# Designing a minibinder against a bacterial YdhG-like protein

The target was a bacterial YdhG-like domain-containing protein.

Target sequence: MERFDTRVDAYISTFPPAVQLLLLQLRAIIHEEAPDVVETISWGMPTFKYKGTLVFFAGFKKHIGFYPLPSGIEAFAHELAGYHTSKGTIQFPLGAKLPEDLIRKLLRYRIAENEEKAKESRH

Starting minibinder: EIEKLLDELAKVGPEEAIKIIKKIIELYNKNPEKQLKSIKKYLKKGGEPLKDFAKKLAKKYGLKKLANKLFVAVMDGGAEEVIKLLKEIVKSQ

Predicted starting complex, target first:
């Protein structure tokens, strides 16, 4: 797997510029927080792996979706109260600035979770 | 009752799954606003049986593209897209 998968570039390029901007910003933040992350495509969407699945994201007509998995949503439920969420997903509307500090907190939580589980899997 | 039908999709074979999808569509058509609200609540709880059904679509039915779309729609909580995709599955028969 590669750190930067051209299929993720192709995916992002299919969206209008406003969606592309947000997805590129989110992609950059993910690589900053997880320098060893690798990219792939799962279920037709950009997927980021670091010692297992870390996060996904997807573009939509009126929002982008950021998917830090259910544990991430549960851990930050109080800070996510102002967003549309589902189990494991957060919607960020177009036209608003990404909540960078919150996204970094979610990523750090997921990174730590994957690192801990990797230690347990090594017997 | 639409929640129970959604739960059953992952538990049955392909012929029964098509029958259940047709029932879901019939309920939806009788009262779309009511049924969309029910589906939205179902998806907010996770919609795990629908994710399991999406996995079956890809693995056993060979409908990988529809399976990907359904899985993402369930994850996103997109009730209208779920209905649209269920209709597409019936048409692919």
């Amino acid at each position: 797997m590669e750190r930067f998968d051209t299929r993720v570039d192709a995916y992002i390029s299919t969206f209008p510029p406003a969606v592309q901007l947000l997805l590129l910003q989110l992609r950059a933040i993910i690589h900053e927080e997880a320098p060893d992350v690798v990219e792939t495509i799962s279920w037709g969407m950009p997927t980021f792996k670091y010692k297992g699945t870390l996060v996904f994201f997807a573009g939509f007509k009126k929002h982008i979706g950021f998917y830090p998995l259910p544990s991430g949503i549960e851990a930050f439920a109080h800070e996510l109260a102002g967003y549309h969420t589902s189990k494991g997903t957060i919607q960020f509307p177009l036209g608003a600035k990404l909540p960078e500090d919150l996204i970094r907190k979610l990523l750090r939580y997921r990174i730590a979770e994957n690192e801990e589980k990797a230690k347990e899997s090594r017997h | 009752e639409i929640e129970k039908l959604l739960d059953e999709l992952a538990k049955v074979g392909p012929e029964e799954a098509i029958k259940i999808i047709k029932k879901i569509i019939e309920l939806y058509n009788k009262n779309p606003e009511k049924q969309l609200k029910s589906i939205k609540k179902y998806l907010k709880k996770g919609g795990e049986p629908l994710k399991d059904f999406a996995k079956k679509l890809a693995k056993k039915y060979g409908l990988k593209k529809l399976a990907n779309k359904l899985f993402v729609a369930v994850m996103d909580g997109g009730a209208e897209e779920v209905i649209k995709l269920l209709k597409e599955i019936v048409k692919s028969q």

All structures and binding effects described here were computed, not measured.

## 1. Asn68 to Phe

Binding was evaluated for Asn68 to Phe in the binder's helix 5, which was predicted to hurt binding. Asn68 had rested against Trp43, in a target loop. An aromatic ring can pair well with tryptophan, but this variant could not be placed reliably on the target, so the ring may have been too bulky here. The starting design remained the reference, the best design so far and the basis for the next trial.

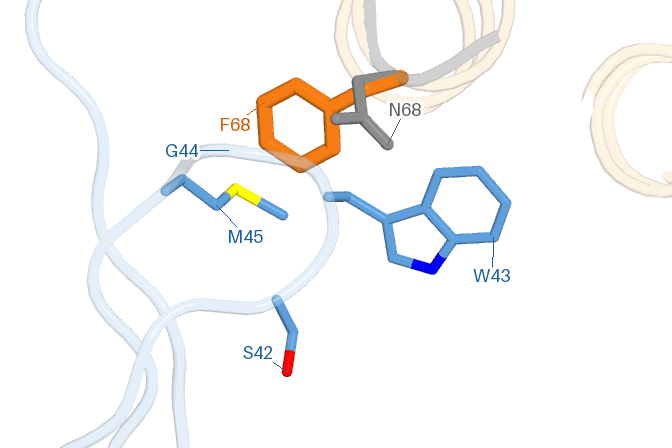
Asn68 to Phe near target Ser42, Trp43, Gly44 and Met45, overlaid on the reference pose, with the old side chain gray, the new one orange and target residues blue. Each close-up shows one of several predicted models, with close polar atoms joined by dashes; some don't hold up in repeat predictions, and the text doesn't count them.

## 2. Lys44 to Phe and Lys55 to Val

Carrying Lys44 to Phe in helix 3 and Lys55 to Val in helix 4, the binder formed a predicted interaction that roughly matched that of the reference. Lys44 had hydrogen-bonded to the backbone of target Thr85, whereas Phe44 leaned on target Ser86. Val55 kept the contact Lys55 had made with target Trp43. New packing may have offset the lost hydrogen bond, and neither replacement was kept.

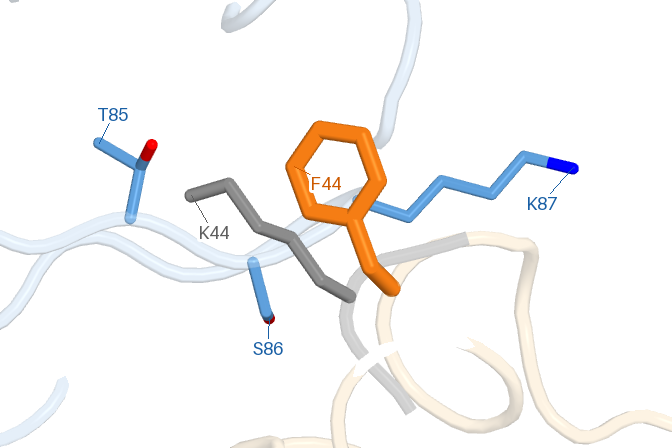
Lys44 to Phe beside target Thr85, Ser86 and Lys87.

## 3. Met75 to Gln

Predicted affinity for the Met75 to Gln variant went down. From helix 5, Met75 had packed against target Met45 and Tyr67, while its backbone hydrogen-bonded to target Thr89. Glutamine has a similar length but a polar tip, and the variant's binding mode was uncertain. In this design, the nonpolar contact with Met45 may have been hard to spare.

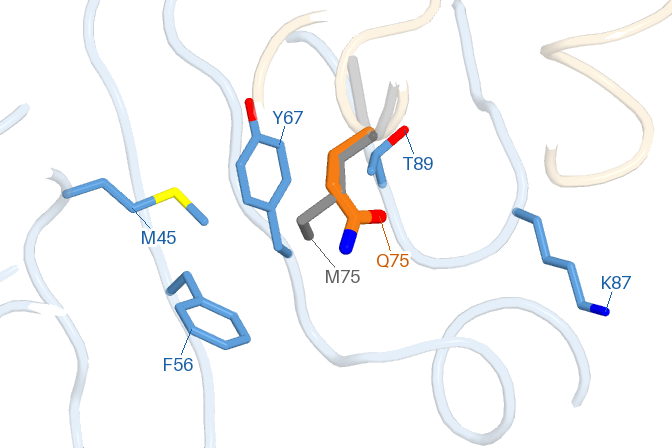
Met75 to Gln near target Met45, Phe56, Tyr67 and Thr89, overlaid on the reference pose.

## 4. Met75 to Ser

Binding was evaluated for Met75 to Ser, which weakened it in the prediction. No dependable model of the complex emerged. Serine was probably too short to reach the surface that methionine had covered on target Met45 and Tyr67.

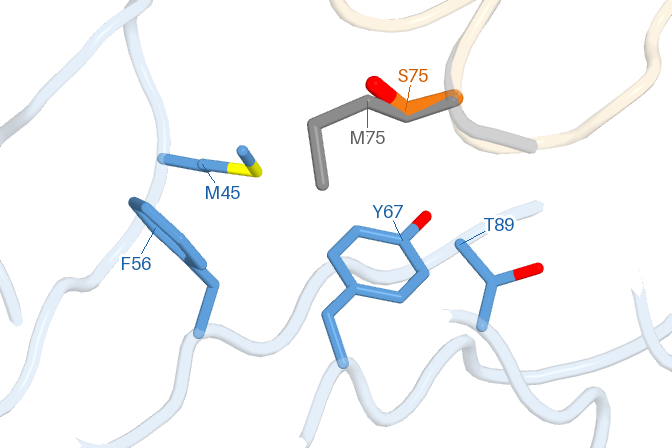
Met75 to Ser near target Met45, Phe56, Tyr67 and Thr89, overlaid on the reference pose.

## 5. Glu48 to Gln and Ala54 to Glu

With Glu48 to Gln and Ala54 to Glu, both in helix 4, the binder's modelled interaction was weaker than that of the reference. Glu48 had only grazed target Lys87, and Ala54 had only grazed target Trp43. The pair removed a negative charge near a lysine and added one near a largely nonpolar ring. Either change could have been unfavorable, but the variant's position was too uncertain to tell.

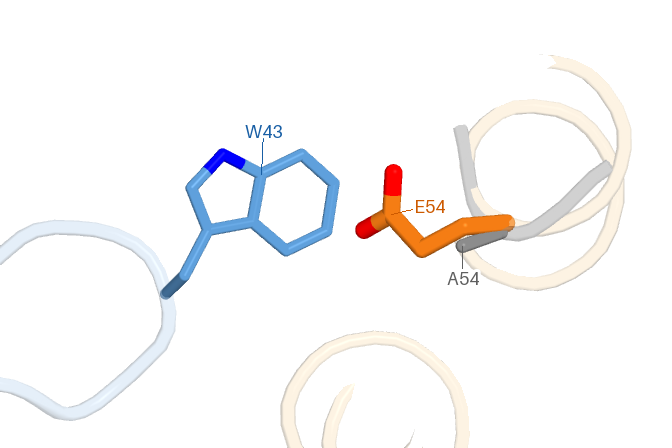
Ala54 to Glu near target Trp43, overlaid on the reference pose.

## 6. Phe71 to Ile

Expected affinity fell for the Phe71 to Ile variant. Phe71, in helix 5, had lain against target Trp43, and with isoleucine the binder found no convincing placement. Both side chains are hydrophobic, which suggested that the size or flat face of the ring mattered as well.

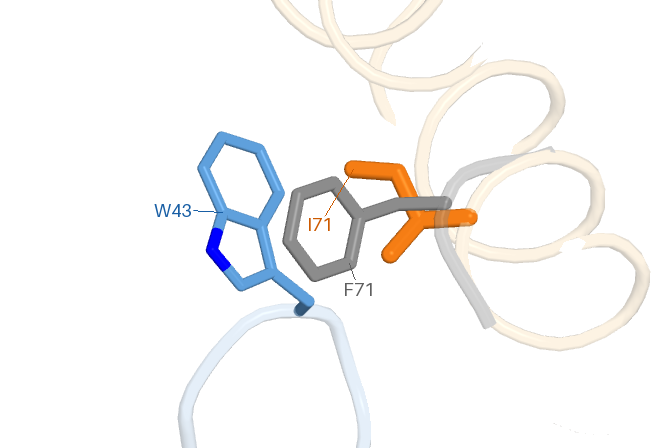
Phe71 to Ile near target Trp43.

## 7. Ala54 to Met and Asp76 to Leu

Ala54 to Met and Asp76 to Leu were evaluated together and were predicted to hurt binding. Asp76, in helix 5, had packed against target Phe60 and hydrogen-bonded to target His63 and Tyr67, with its backbone bonding to target Gln91. Leucine cannot make side-chain hydrogen bonds, a plausible reason why the complex was poorly defined. However, the added bulk at position 54, near target Trp43, could also have contributed.

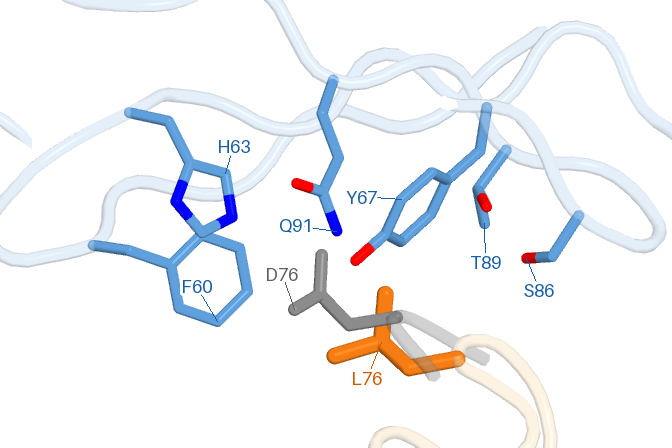
Asp76 to Leu near target Phe60, His63, Tyr67 and Gln91.

## 8. Met75 to Arg

Carrying Met75 to Arg, the binder was expected to hold the target less tightly than the reference did. Its bound position was left in doubt. Arginine is longer than methionine and positively charged, and it may have fitted poorly against target Met45 and Tyr67.

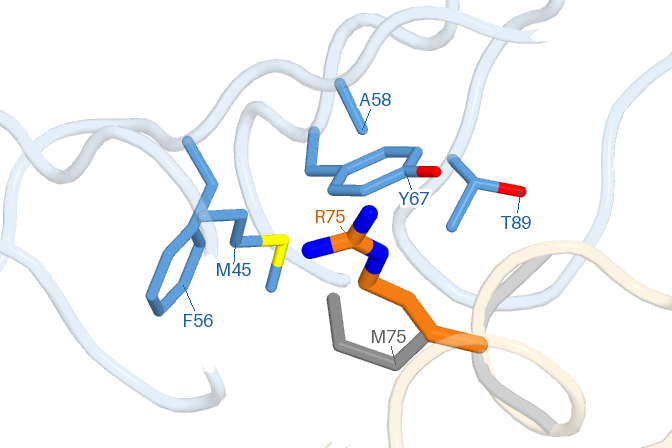
Met75 to Arg near target Met45, Phe56, Tyr67 and Thr89, overlaid on the reference pose.

## 9. Ala54 to Gly

Computed affinity for the Ala54 to Gly variant dropped, and no reliable complex was obtained. The faint contact between Ala54 and target Trp43 hardly explained this. Glycine favors helices much less than alanine does, so the replacement may have loosened the binder's helix 4.

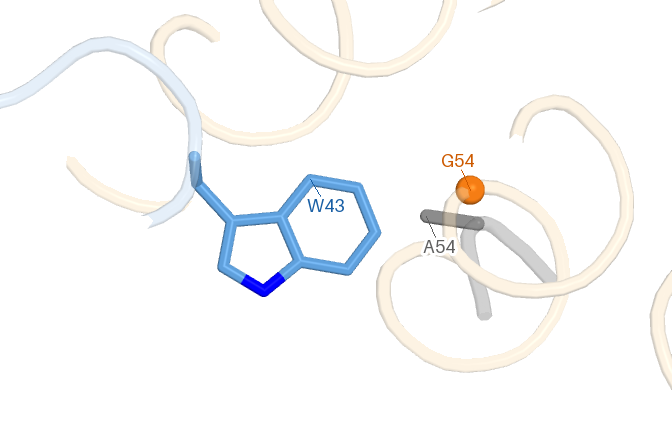
Ala54 to Gly near target Trp43.

## 10. Lys44 to Met and Gly77 to Ser

Binding was evaluated for Lys44 to Met with Gly77 to Ser, a pair that was predicted to help binding. Met44 gave up the lysine's hydrogen bond to target Thr85, but packed against target Ser86 and formed a backbone-to-backbone hydrogen bond with target Lys87. In the loop after helix 5, Gly77 had lacked a lasting target contact, whereas the hydroxyl-bearing Ser77 hydrogen-bonded to Ser86.

Nearby, target Met45 lost its contact with binder Met75 and gained one with binder Phe71. Holding the target's Ser86 loop from both positions may have produced the gain, although neither replacement was tested alone. This variant became the reference.

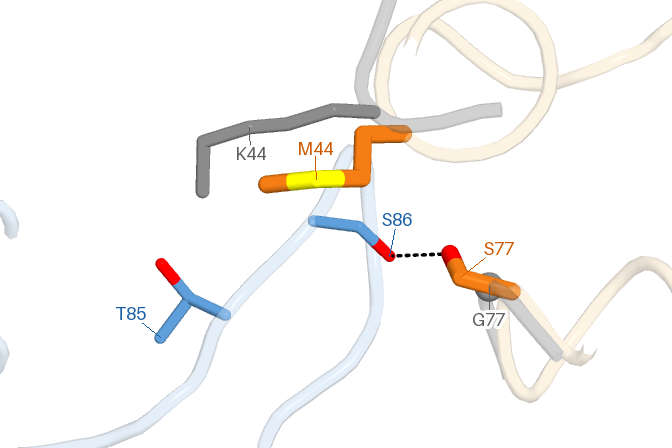
Lys44 to Met and Gly77 to Ser beside target Thr85 and Ser86.

## 11. Phe71 to Met and Asp76 to Arg

With Phe71 to Met and Asp76 to Arg, the binder's predicted interaction was far weaker than that of the reference. Phe71 had been covering target Trp43 and Met45, while Asp76 touched target Phe60 and hydrogen-bonded to target His63 and Gln91. Losing the ring, reversing the charge, or both could explain why the variant had no clear place on the target.

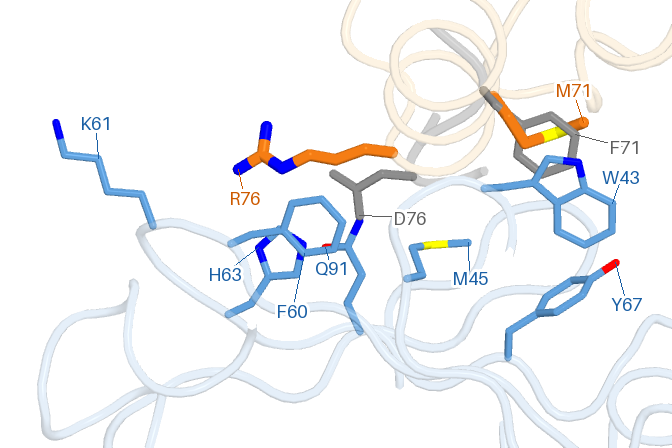
Phe71 to Met and Asp76 to Arg near target Trp43, Met45, Phe60, His63 and Gln91.

## 12. Met75 to Gln

Predicted affinity for the Met75 to Gln variant, now built on the design with Met44 and Ser77, went up sharply. Gln75 preserved methionine's packing against target Tyr67 and its backbone hydrogen bond to target Thr89. It also packed against target Phe56, and its amide hydrogen-bonded to Thr89 and to the backbone of target Gly88. Next door, binder Asp76 gained packing and a hydrogen bond with Tyr67.

The same replacement had lowered predicted affinity in trial 3, so its value depended on the rest of the binder. One possible explanation was that Phe71 had since taken over the contact with target Met45, freeing position 75 for polar partners. The variant became the reference.

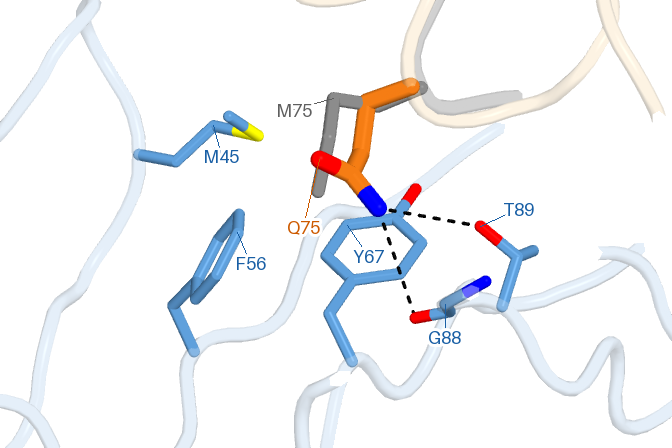
Met75 to Gln among target Met45, Phe56, Tyr67, Gly88 and Thr89.

## 13. Ala54 to Val and Phe71 to Met

Ala54 to Val was evaluated with Phe71 to Met, and together they badly hurt computed binding. The complex could not be modelled with confidence. Methionine lacked the ring that had lain against target Trp43 and Met45, while valine, at the edge of Trp43, is branched and less suited to a helix than alanine. Their effects could not be separated.

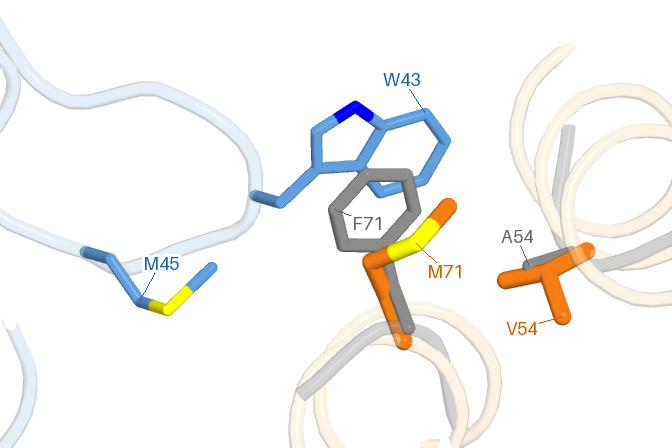
Ala54 to Val and Phe71 to Met near target Trp43 and Met45, overlaid on the reference pose.

## 14. Lys45 to Met and Gln75 to Asn

Carrying Lys45 to Met in helix 3 and Gln75 to Asn, the binder formed a much weaker predicted interaction than the reference, with no settled binding mode. Asparagine keeps the amide but is one carbon shorter, so it may have fallen short of target Gly88 and Thr89. Binder Lys45 had only brushed target Lys87, but its replacement could not be excluded as the cause.

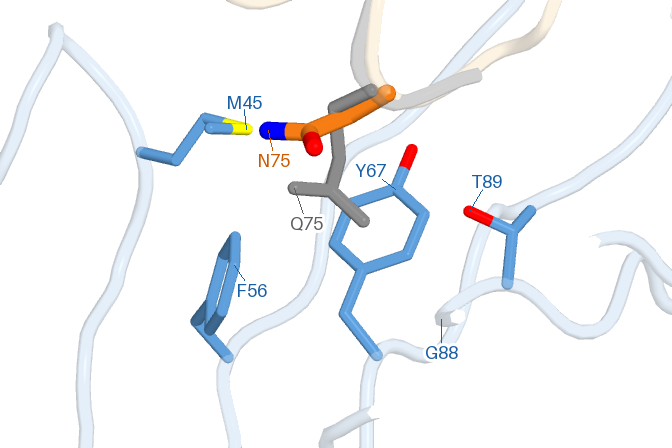
Gln75 to Asn near target Phe56, Tyr67, Gly88 and Thr89, overlaid on the reference pose.

## 15. Lys45 to Asn

Modelled affinity for the Lys45 to Asn variant fell steeply, and its placement was unreliable. The lysine's marginal contact with target Lys87 did not account for so large a loss. Since Lys45 mattered on its own, trial 14 could not be blamed on Asn75 with any certainty.

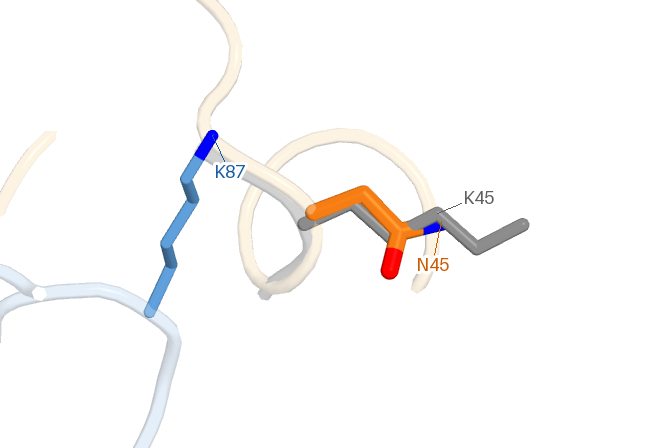
Lys45 to Asn near target Lys87, overlaid on the reference pose.

## 16. Glu1 to Ser and Pro14 to Ala

Binding was evaluated for Glu1 to Ser at the binder's N terminus and Pro14 to Ala in helix 2, which together improved it in the prediction. Neither position made a persistent contact with the target before or after, so contacts did not explain the gain. An indirect effect on the binder's fold or charge was possible. Both replacements were carried into the new reference.

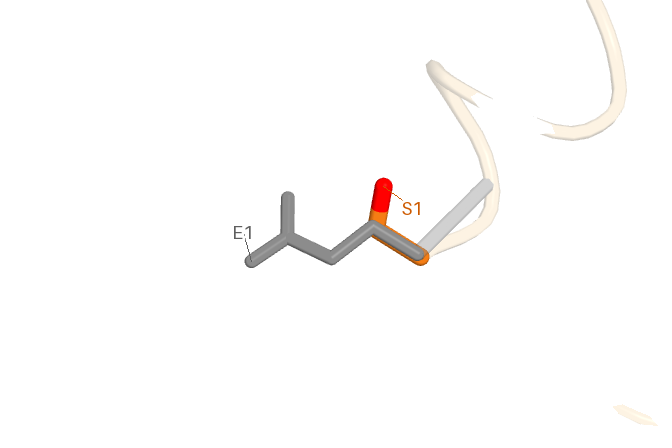
Glu1 to Ser, with no target residue close enough to be drawn.

## 17. Gly46 to Ala and Ala58 to Trp

With Gly46 to Ala and Ala58 to Trp, the binder's expected interaction was far weaker than that of the reference. Gly46, in the loop after helix 3, had lightly touched target Lys87, and Ala58, in helix 4, had packed against target Trp43. No trustworthy complex resulted. Tryptophan may have overfilled the space beside Trp43, or the binder's loop may have needed glycine's flexibility.

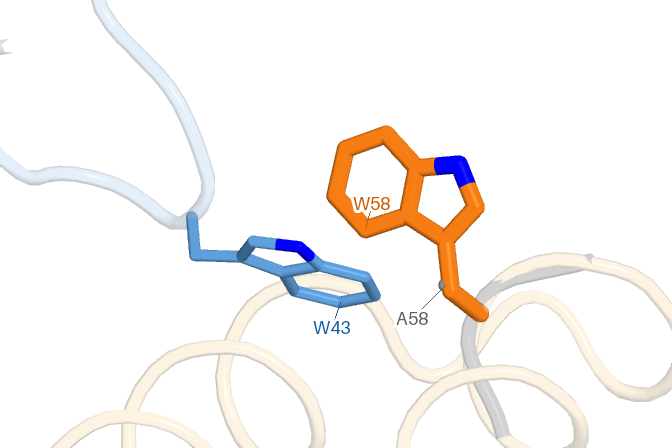
Ala58 to Trp near target Trp43, overlaid on the reference pose.

## 18. Lys45 to Phe and Phe71 to Arg

Predicted affinity went far down for the variant with Lys45 to Phe and Phe71 to Arg, whose bound position was unresolved. Arginine put a charge where a hydrophobic ring had met target Trp43 and Met45. Binder Lys45, near target Lys87, had already proved sensitive, so either replacement could have been responsible.

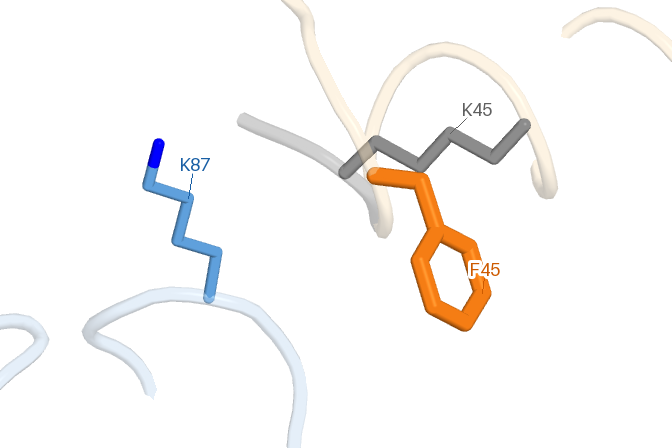
Lys45 to Phe near target Lys87, overlaid on the reference pose.

## 19. Lys55 to Arg and Phe71 to Lys

Lys55 to Arg and Phe71 to Lys were evaluated together and were predicted to hurt binding severely. Both original residues had rested on target Trp43, and Phe71 also on target Met45, but the variant gave no credible arrangement. Arginine preserved the charge at position 55, making the lost ring at position 71 the likelier, though unproven, cause. The reference was unchanged.

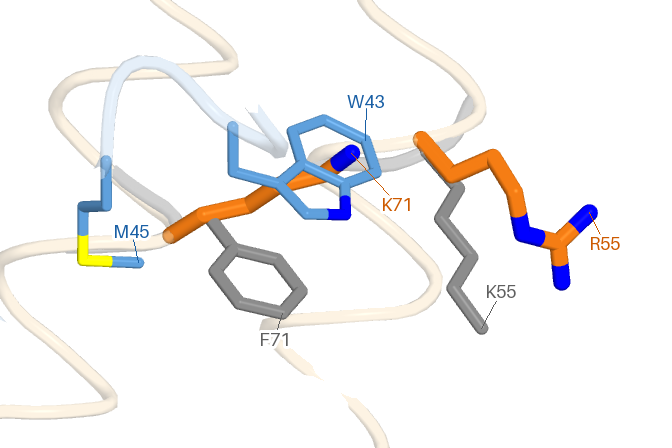
Lys55 to Arg and Phe71 to Lys near target Trp43 and Met45, overlaid on the reference pose.

## The final design and what the target wants

The best design came from trial 16 and carried Glu1 to Ser, Pro14 to Ala, Lys44 to Met, Gln in place of Met75, and Gly77 to Ser. Its interface was modelled with confidence, and its predicted binding was far better than that of the starting design.

Final minibinder: SIEKLLDELAKVGAEEAIKIIKKIIELYNKNPEKQLKSIKKYLMKGGEPLKDFAKKLAKKYGLKKLANKLFVAVQDSGAEEVIKLLKEIVKSQ

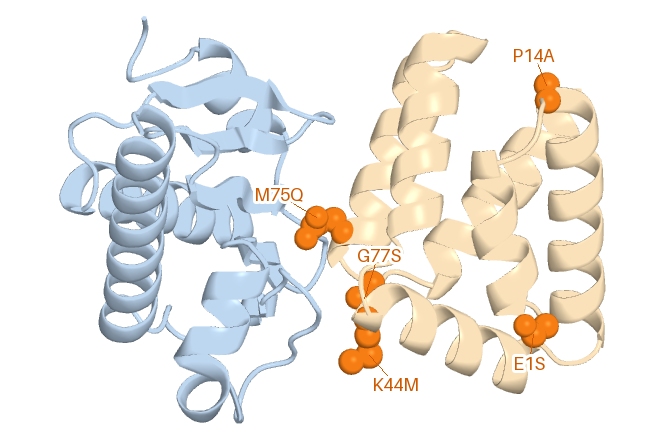
The whole final complex, with the target pale blue, the binder pale orange and the side chains that differ from the start as orange spheres.

The predictions favored an interface carried mainly by the binder's helix 5, with a close-fitting cover for target Trp43, Met45 and Phe60. Binder Phe71 met Trp43 and Met45, and every variant lacking its ring fared worse, although only isoleucine was tested alone. Binder Val72 offered a small hydrophobic side chain to Met45 and Phe60, while Lys55, Ala58 and Asn68 completed the packing around Trp43.

Beside that patch, the predictions favored polar groups with suitable reach. Binder Gln75 lay against the target's strand residues Phe56 and Tyr67 and hydrogen-bonded to its loop residues Gly88 and Thr89, but it helped only once Met44 and Ser77 were present. That pair supplied packing and hydrogen bonds to target Ser86 and Lys87. Binder Asp76 provided a short, acidic side chain within a hydrogen-bond network with target His63, Tyr67 and Gln91.

The predictions disfavored phenylalanine at binder position 68 and, in the starting design, serine or arginine at 75. Variants with tryptophan at 58, or leucine or arginine at 76, also did poorly, though each carried a second replacement. Finally, the predictions favored keeping binder Lys45 and Ala54, which hardly touched the target yet accepted none of the replacements tried.